User: A tryptophan stands out in this largely helical site on the target, a DUF2017 family protein from Verrucomicrobiaceae. The sequence may be just one domain.

Target: MRLTLLKEQELWQLSDMEEVHVELLRQAADDASMTDCPEGRQRLFPSPVPQDQRLREGEFLEDWNEYVTGELDTQFAEDVGTLLADLDGVEIHHTADEEPIDPRYLVKVPLDHAGAWFSSLNQARLMLDLKYALHPDGEHLQLQLDAGLDEGETLHERLAAYMRYEFFALIQEWLVRQVMAADQE

Starting design, a 92-residue minibinder: MDKEFVDDLKKLFEKLEKFAEEGDPEEILKEIEKFIEKHEDEAGDKDKRALDIIKLFFKAMKKNPDNFWPLFKQLALFIKVFLDFYEDILNN

A model of the two together, with the target as the first chain:
């Protein structure tokens, strides 16, 4: 898989993807689902005020929660919808004759969708961490493995979730460094 | 990211690809363990994150012989994805 900025075309792209990469990206929409985790909703809509200022900003925080939370909910749903719509535009391209015949995939994304992709992947990572206790850096999984407590399919599911969490983080890092930072300059 | 870490990770991935269908689980685990032991004390922030995931898979594969091959496939996929990003970062 390769990430490329096509600045003159106002695009960025994911190219040379295998089917597994496309499947991981589509899974981000399911991972971002808030319907299964009320705590995830609270984490996705954090207080706009630093914790040390919350006592002084109580009335502002109540107005924020009532008015802004509804708009943030809509925005997050739109961001996931944008990612899915972009993935529906996936193209098949074939490599040169010297490689396996298996198809490779290409997704071209407008530069102004970079924020929606970043937000959707951030939602997915937050929900994965809440559901599987992945922070800090798999420490919870490590402790369970050392204790012999979390074996079989549950362990496999949690390790697969940690892999998705890291895959999404790598894409977000590239987006910040190559696409979103370039827009700010 | 440390170039030696990435070069060794590439070598590990190439070995894992060769093992994928006919490898001995004990040989696979020894190769993963060698990689972990070499880099355990010197990994930077990003290299440490990748190393910690590799360690988790290693322990899971050792403790779950009935799930060895599904876990092995997941580890190989993670290493491939990580290498794809590292090479892209180096070239840009």
């Amino acid at each position: 898989m390769r990430l490329t900025l096509l600045k003159e075309q106002e695009l960025w792209q994911l190219s040379d993807m295998e089917e597994v990469h496309v499947e991981l990206l589509r899974q981000a929409a399911d991972d971002a689902s808030m319907t299964d985790c009320p705590e995830g909703r609270q984490r996705l809509f954090p207080s706009p005020v630093p914790q040390d200022q919350r006592l002084r900003e109580g009335e502002f925080l109540e107005d924020w929660n009532e008015y802004v939370t509804g708009e943030l909910d809509t925005q997050f749903a739109e961001d996931v919808g944008t990612l899915l719509a972009d993935l529906d535009g996936v193209e098949i391209h074939h490599t040169a004759d010297e490689e396996p015949i298996d198809p490779r995939y290409l997704v071209k994304v407008p530069l102004d969708h970079a924020g929606a992709w970043f937000s959707s992947l951030n939602q997915a990572r937050l929900m994965l961490d809440l559901k599987y206790a992945l922070h800090p850096d798999g420490e919870h999984l490590q402790l369970q493995l050392d204790a012999g407590l979390d074996e079989g399919e549950t362990l496999h599911e949690r390790l697969a979730a940690y892999m998705r969490y890291e895959f999404f983080a790598l894409i977000q890092e590239w987006l910040v460094r190559q696409v979103m930072a370039a827009d700010q300059e | 990211m440390d170039k030696e870490f990435v070069d060794d990770l590439k070598k590990l991935f190439e070995k894992l690809e060769k093992f994928a269908e006919e490898g001995d689980p004990e040989e696979i685990l020894k190769e993963i363990e060698k990689f972990i032991e070499k880099h355990e004390d010197e990994a930077g922030d990003k290299d440490k994150r990748a190393l910690d995931i590799i360690k988790l898979f290693f322990k899971a594969m050792k403790k779950n012989p009935d799930n060895f091959w599904p876990l092995f496939k997941q580890l190989a996929l993670f290493i491939k994805v990580f290498l794809d990003f590292y090479e892209d970062i180096l070239n840009n």

How do the two meet?

Expert: The binder mainly uses its third and fourth helices, which lie against a target surface running from Leu141 toward that tryptophan, Trp174. All structures and binding effects here come from computer prediction, not from laboratory measurement. Each variant is compared with the baseline, the best design so far.

User: The binder's loop residue Asn67 only grazes the target's Gly152. After N67H, does predicted binding go down?

Expert: Yes, it is predicted to fall sharply. The variant has no reliable docked structure, so its contacts cannot be read. A ring may fit this loop less well than a small amide, but such a light original contact hardly explains the loss.

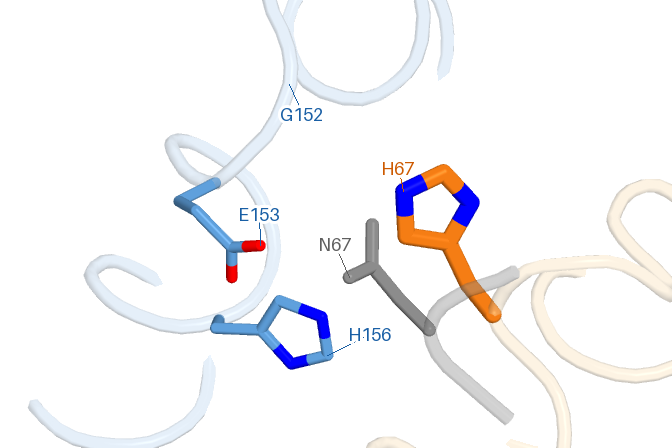
N67H beside target Gly152, Glu153 and His156, with the old side chain gray, the new one orange and the target's residues blue. Here and below, any dashes link polar atoms that lie close in one sampled model; some don't hold up in repeat predictions, and the text doesn't count them.

User: Lys63, on binder helix 3, hydrogen-bonds to the backbone of the target's Leu145. Is the K63H variant predicted to bind more weakly or more strongly?

Expert: More weakly, the prediction suggests, and its placement on the target is uncertain. Histidine can donate a hydrogen bond, but it may be too short to reach that backbone.

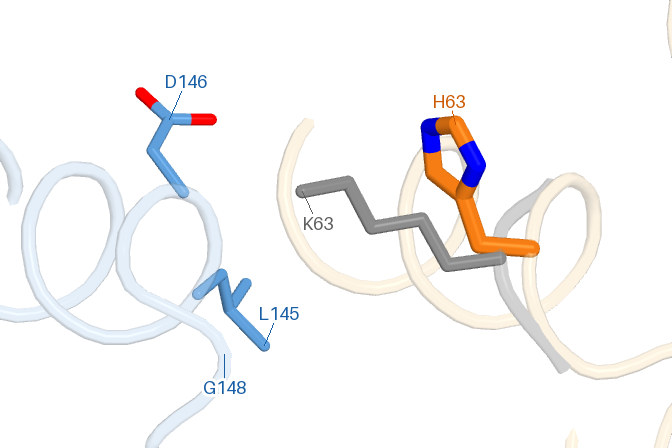
K63H with target Leu145, Asp146 and Gly148.

User: K63M replaces the same hydrogen-bonding lysine. What is its effect?

Expert: Negative, as predicted, again without a dependable binding arrangement. Methionine is long and flexible but lacks the charged amino group. Together, the two edits suggest that this position needs both reach and a donor at the tip.

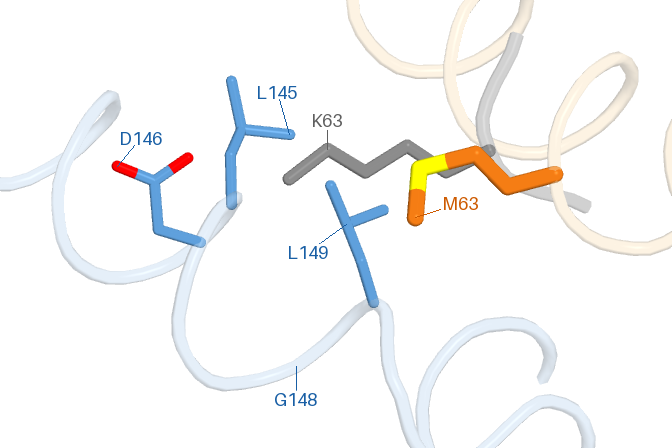
K63M with target Leu145, Asp146, Gly148 and Leu149.

User: Leu77, on binder helix 4, rests against the target's Val20 and Met163. What is the likely effect of L77F?

Expert: Likely a loss in modelled binding. The prediction does not settle on a complex. Phenylalanine is just as hydrophobic, so the trouble may be fitting a broad, rigid ring into leucine's space.

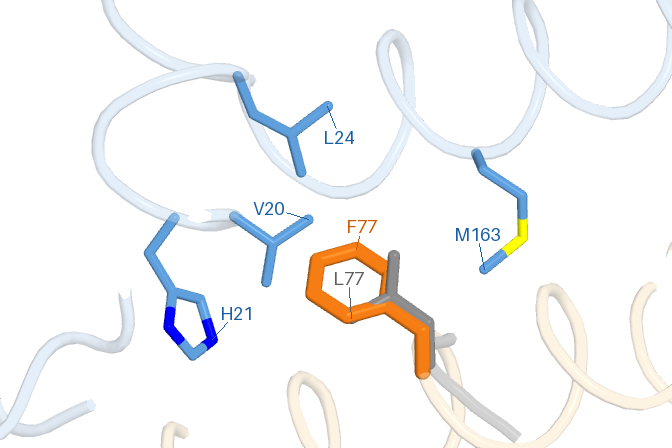
L77F among target Val20, His21, Leu24 and Met163.

User: Farther along that helix, the binder's Asp88 lies against the target's Arg2. What does D88W do to predicted affinity?

Expert: It is expected to reduce it, and no trustworthy structure emerges. The edit removes a negative charge near an arginine and adds a lot of bulk, either of which could hurt.

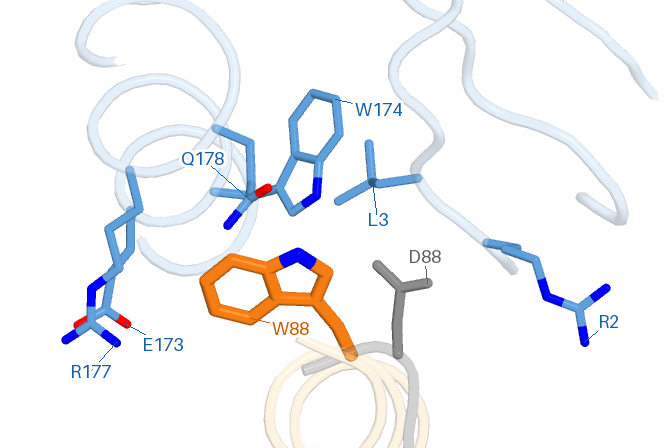
D88W with target Arg2, Leu3, Glu173, Trp174, Arg177 and Gln178.

User: D88I puts a smaller hydrophobic residue in place of that aspartate next to Arg2. Does computed binding drop?

Expert: Yes, the prediction has it dropping, with the docking still unresolved. Since hydrophobic residues of quite different sizes both lose ground, the missing carboxylate is the simpler explanation.

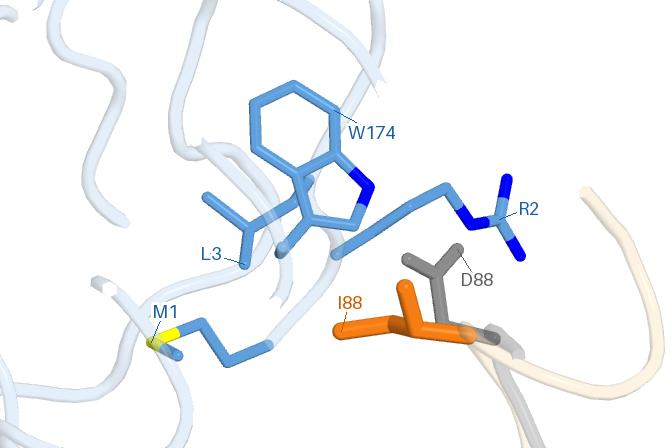
D88I with target Met1, Arg2, Leu3 and Trp174.

User: Phe78, on binder helix 4, presses against the target's Met163. Is F78V predicted to be weaker or stronger than the baseline?

Expert: Weaker, most likely, and the prediction offers no firm placement to inspect. Valine may be too short to cover the methionine, and its branching near the backbone also suits a helix poorly.

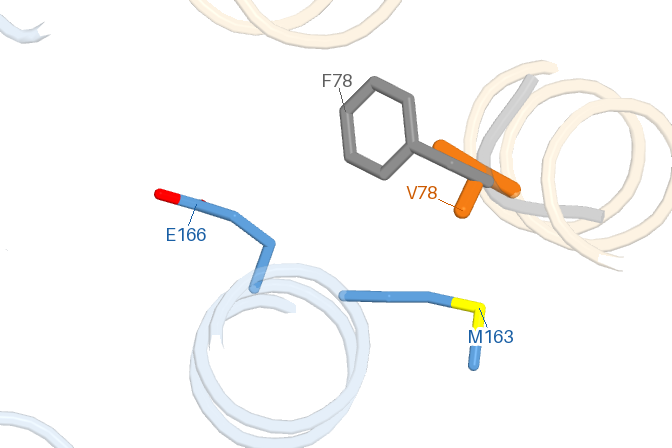
F78V with target Met163 and Glu166.

User: One turn earlier, the binder's Gln74 just brushes the target's His156, Ala160 and Met163. What is the effect of Q74Y?

Expert: Positive, and the predicted gain is large. Tyr74 sits snugly against those same residues, probably because its ring fills space that glutamine leaves open.

The surroundings shift too. Binder Leu56 and Leu71 gain contact with target Leu159, and binder Phe57 with Met163. Meanwhile, binder Leu77 leaves Met163, and binder Phe85 leaves target Met1 and Leu3. Q74Y is carried forward as the new baseline.

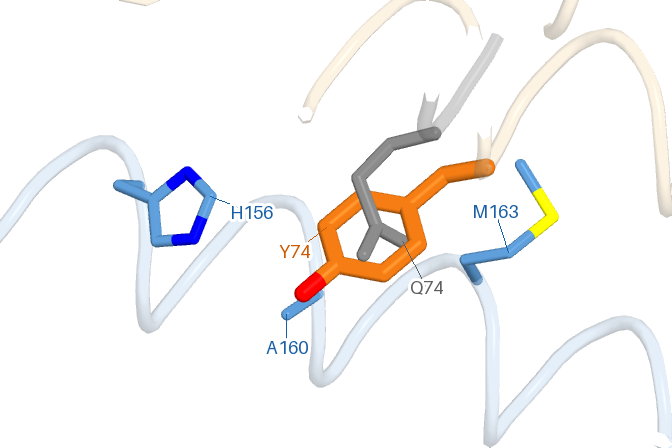
Q74Y against target His156, Ala160 and Met163.

User: The binder's last residue, Asn92, makes only a glancing contact with the target's Gln178. What is N92I likely to do?

Expert: Likely no real change in predicted binding. Ile92 has no persistent contact with the target, and a loose chain end probably offers little chance to bury a hydrophobic group. The baseline keeps asparagine.

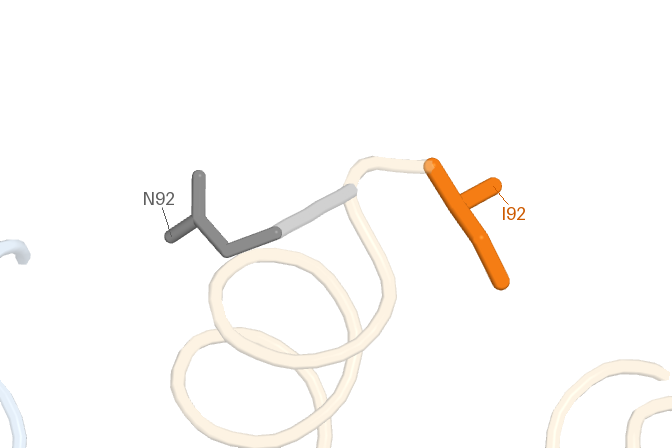
N92I, with the old binder laid onto the new pose and no target residue near enough to draw.

User: The binder's Tyr74 nestles against target His156, Ala160 and Met163. What is Y74F expected to do to affinity?

Expert: It reduces predicted affinity greatly and leaves the complex poorly defined. Only the hydroxyl is removed, so a ring alone seems insufficient. A polar interaction with His156 is plausible, although this baseline shows no hydrogen bond there.

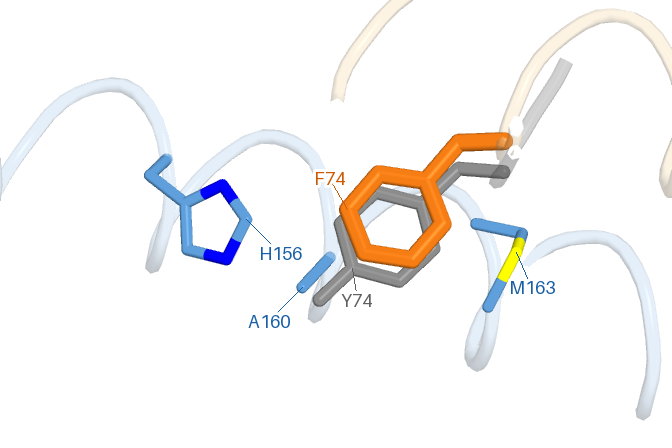
Y74F with target His156, Ala160 and Met163.

User: Asp84, on binder helix 4, hydrogen-bonds to the backbone of the target's Met1. Does modelled binding go down after D84K?

Expert: Yes, steeply, according to the prediction, which yields no convincing arrangement. Aspartate can accept a hydrogen bond from a backbone nitrogen, whereas lysine's charged tip can only donate. The reversed charge may also be unwelcome by the target's amino terminus.

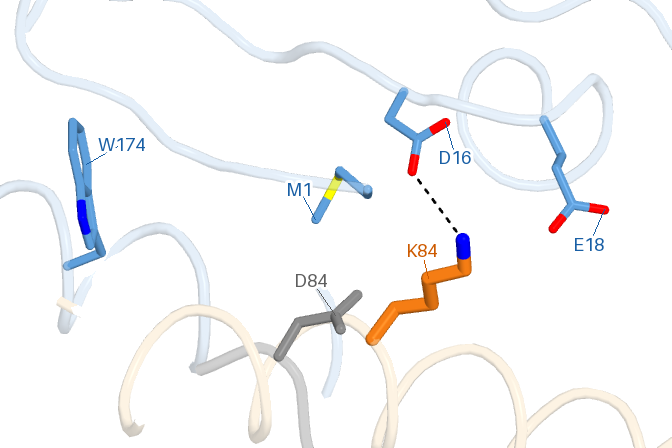
D84K with target Met1, Asp16, Glu18 and Trp174.

User: Leu56, on binder helix 3, fits among the target's Leu141, Gln142, Leu159 and Tyr162. Is L56F predicted to bind more weakly or more strongly?

Expert: Much more weakly, going by the prediction. Phe56 keeps those neighbors and adds target Leu145. Across the interface, binder Leu77 regains Met163 while binder Phe78 loses it. The larger ring may be nudging the helices out of position, so touching more residues need not mean fitting better.

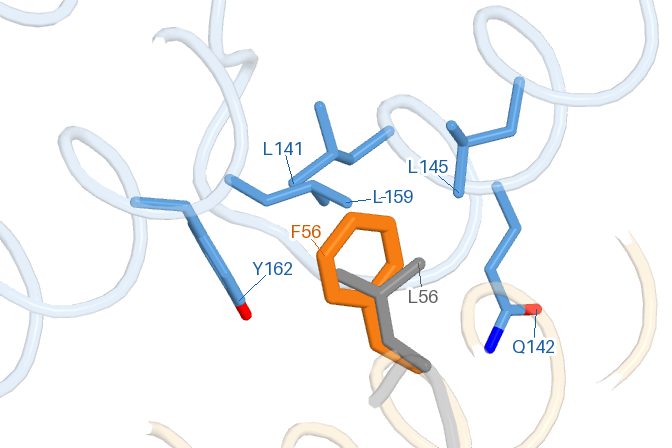
L56F among target Leu141, Gln142, Leu145, Leu159 and Tyr162.

User: The binder's Phe85, on helix 4, lies across target Leu170, Glu173, Trp174 and Arg177. What is the verdict on F85W?

Expert: Negative, in the prediction. Trp85 loses Arg177 but holds on to the others. Its wider ring system may have to sit at a different angle, giving up the arginine that phenylalanine reaches.

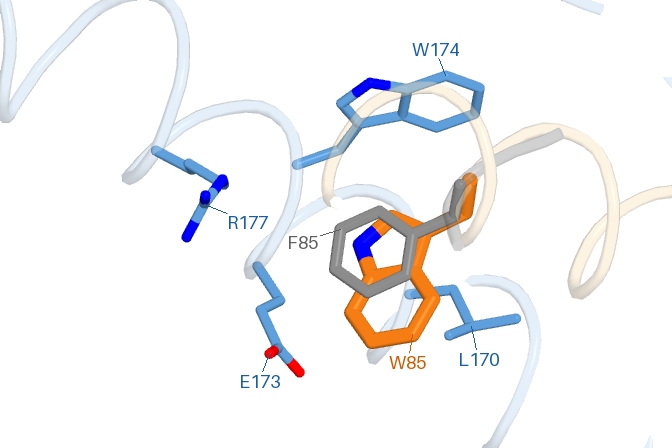
F85W with target Leu170, Glu173, Trp174 and Arg177.

User: Early in helix 4, the binder's Leu71 leans on the target's Leu159. What is the likely effect of L71V?

Expert: Likely a large loss in computed binding. Val71 still meets Leu159, and binder Leu77 picks up Met163. Farther along, however, binder Val81, Phe82 and Phe85 lose target His21, Leu170 and Arg177, respectively. A differently shaped support at one end may tilt the whole helix.

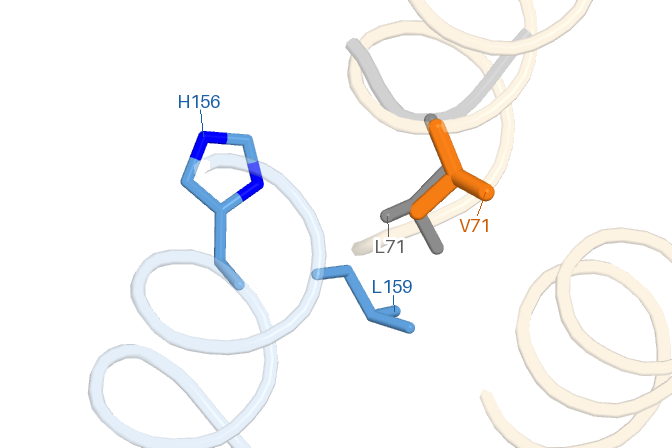
L71V with target His156 and Leu159.

User: Y74W replaces the binder's tyrosine lying against target His156, Ala160 and Met163. What does it do to predicted affinity?

Expert: It lowers the computed affinity by a wide margin. Trp74 keeps Ala160 and Met163 but trades His156 for target Leu24. Binder Val81 loses His21, binder Phe85 loses Arg177, and binder Asp88 loses a hydrogen bond to Trp174. Taken with Y74F, this suggests that both tyrosine's shape and its hydroxyl matter.

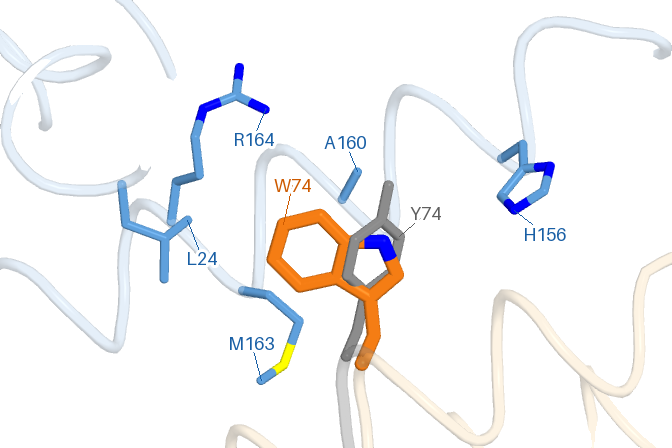
Y74W with target Leu24, His156, Ala160, Met163 and Arg164.

User: In the baseline, the binder's Phe78 contacts the target's Met163 and Glu166. After F78L, is binding expected to go down?

Expert: No, it is predicted to go up instead. Leu78 keeps both contacts and adds target Phe167. Binder Tyr74 now hydrogen-bonds to His156, binder Phe57 moves from Met163 to Tyr162, and binder Val81 loses His21.

Leucine may let the helix settle closer than phenylalanine does, while reaching farther than valine. That comparison is tentative, because the valine variant lacks Tyr74. F78L joins Q74Y in the baseline.

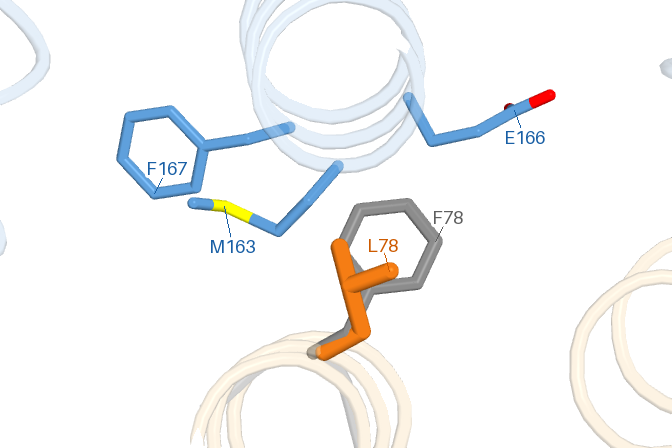
F78L against target Met163, Glu166 and Phe167.

User: The binder's Leu71 still rests on the target's Leu159. Would L71R be predicted as weaker or stronger?

Expert: Far weaker, as modelled. Arg71 stays in touch with Leu159, but binder Phe57, Lys59 and Leu77 lose contact with target Tyr162, Gln142 and Leu24, respectively. A long, charged side chain probably sits badly on this hydrophobic patch. As with valine, the local contact survives while others slip, which suggests that leucine helps position the binder.

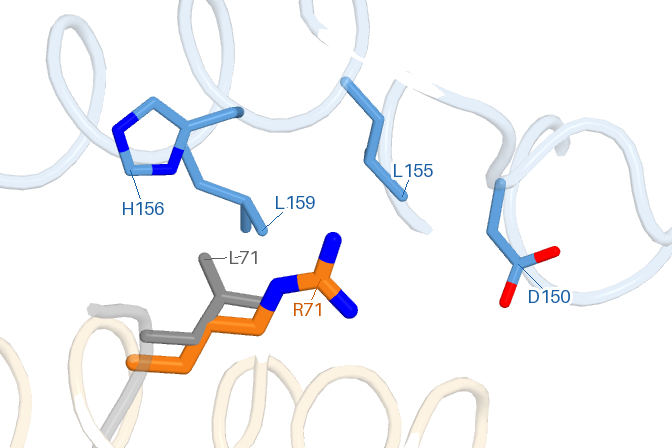
L71R with target Asp150, Leu155, His156 and Leu159.

User: Which design comes out best overall?

Expert: The one carrying Q74Y and F78L. It is predicted to bind far better than the start, and its interface is modelled with confidence.

Final design: MDKEFVDDLKKLFEKLEKFAEEGDPEEILKEIEKFIEKHEDEAGDKDKRALDIIKLFFKAMKKNPDNFWPLFKYLALLIKVFLDFYEDILNN

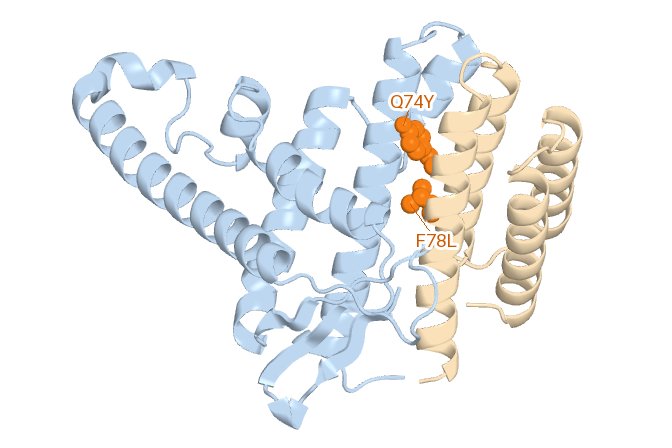
The whole final complex, with the target pale blue, the binder pale orange and the side chains that differ from the start as orange spheres.

User: What does this target want from a binder?

Expert: The predictions favor a closely fitted hydrophobic core along the target helix bearing Leu159, Met163, Phe167 and Leu170. Binder position 74 does best with tyrosine, whose ring covers Ala160 and Met163 and which hydrogen-bonds to His156 in the final design. Leucine is preferred at binder positions 56, 71, 77 and 78, and phenylalanine at 85, beside the target's Trp174 and Arg177.

Around that core, the predictions favor keeping the polar contacts. Binder Lys63, Asn67 and Asp84 hydrogen-bond to the target backbone at Leu145, Gly152 and Met1, respectively, and binder Asp88 to Trp174 and Gln178. Binder Arg49 and Lys59 form salt bridges with target Glu166 and Asp146, though no variant tests them.

They argue against larger rings at binder positions 56, 74, 77 and 85, removing the hydroxyl at 74, valine at 71 or 78, and arginine at 71. Replacing the polar residues at 63, 67, 84 or 88 also costs predicted binding in every case tried, while a hydrophobic residue at the binder's tail is expected to add nothing.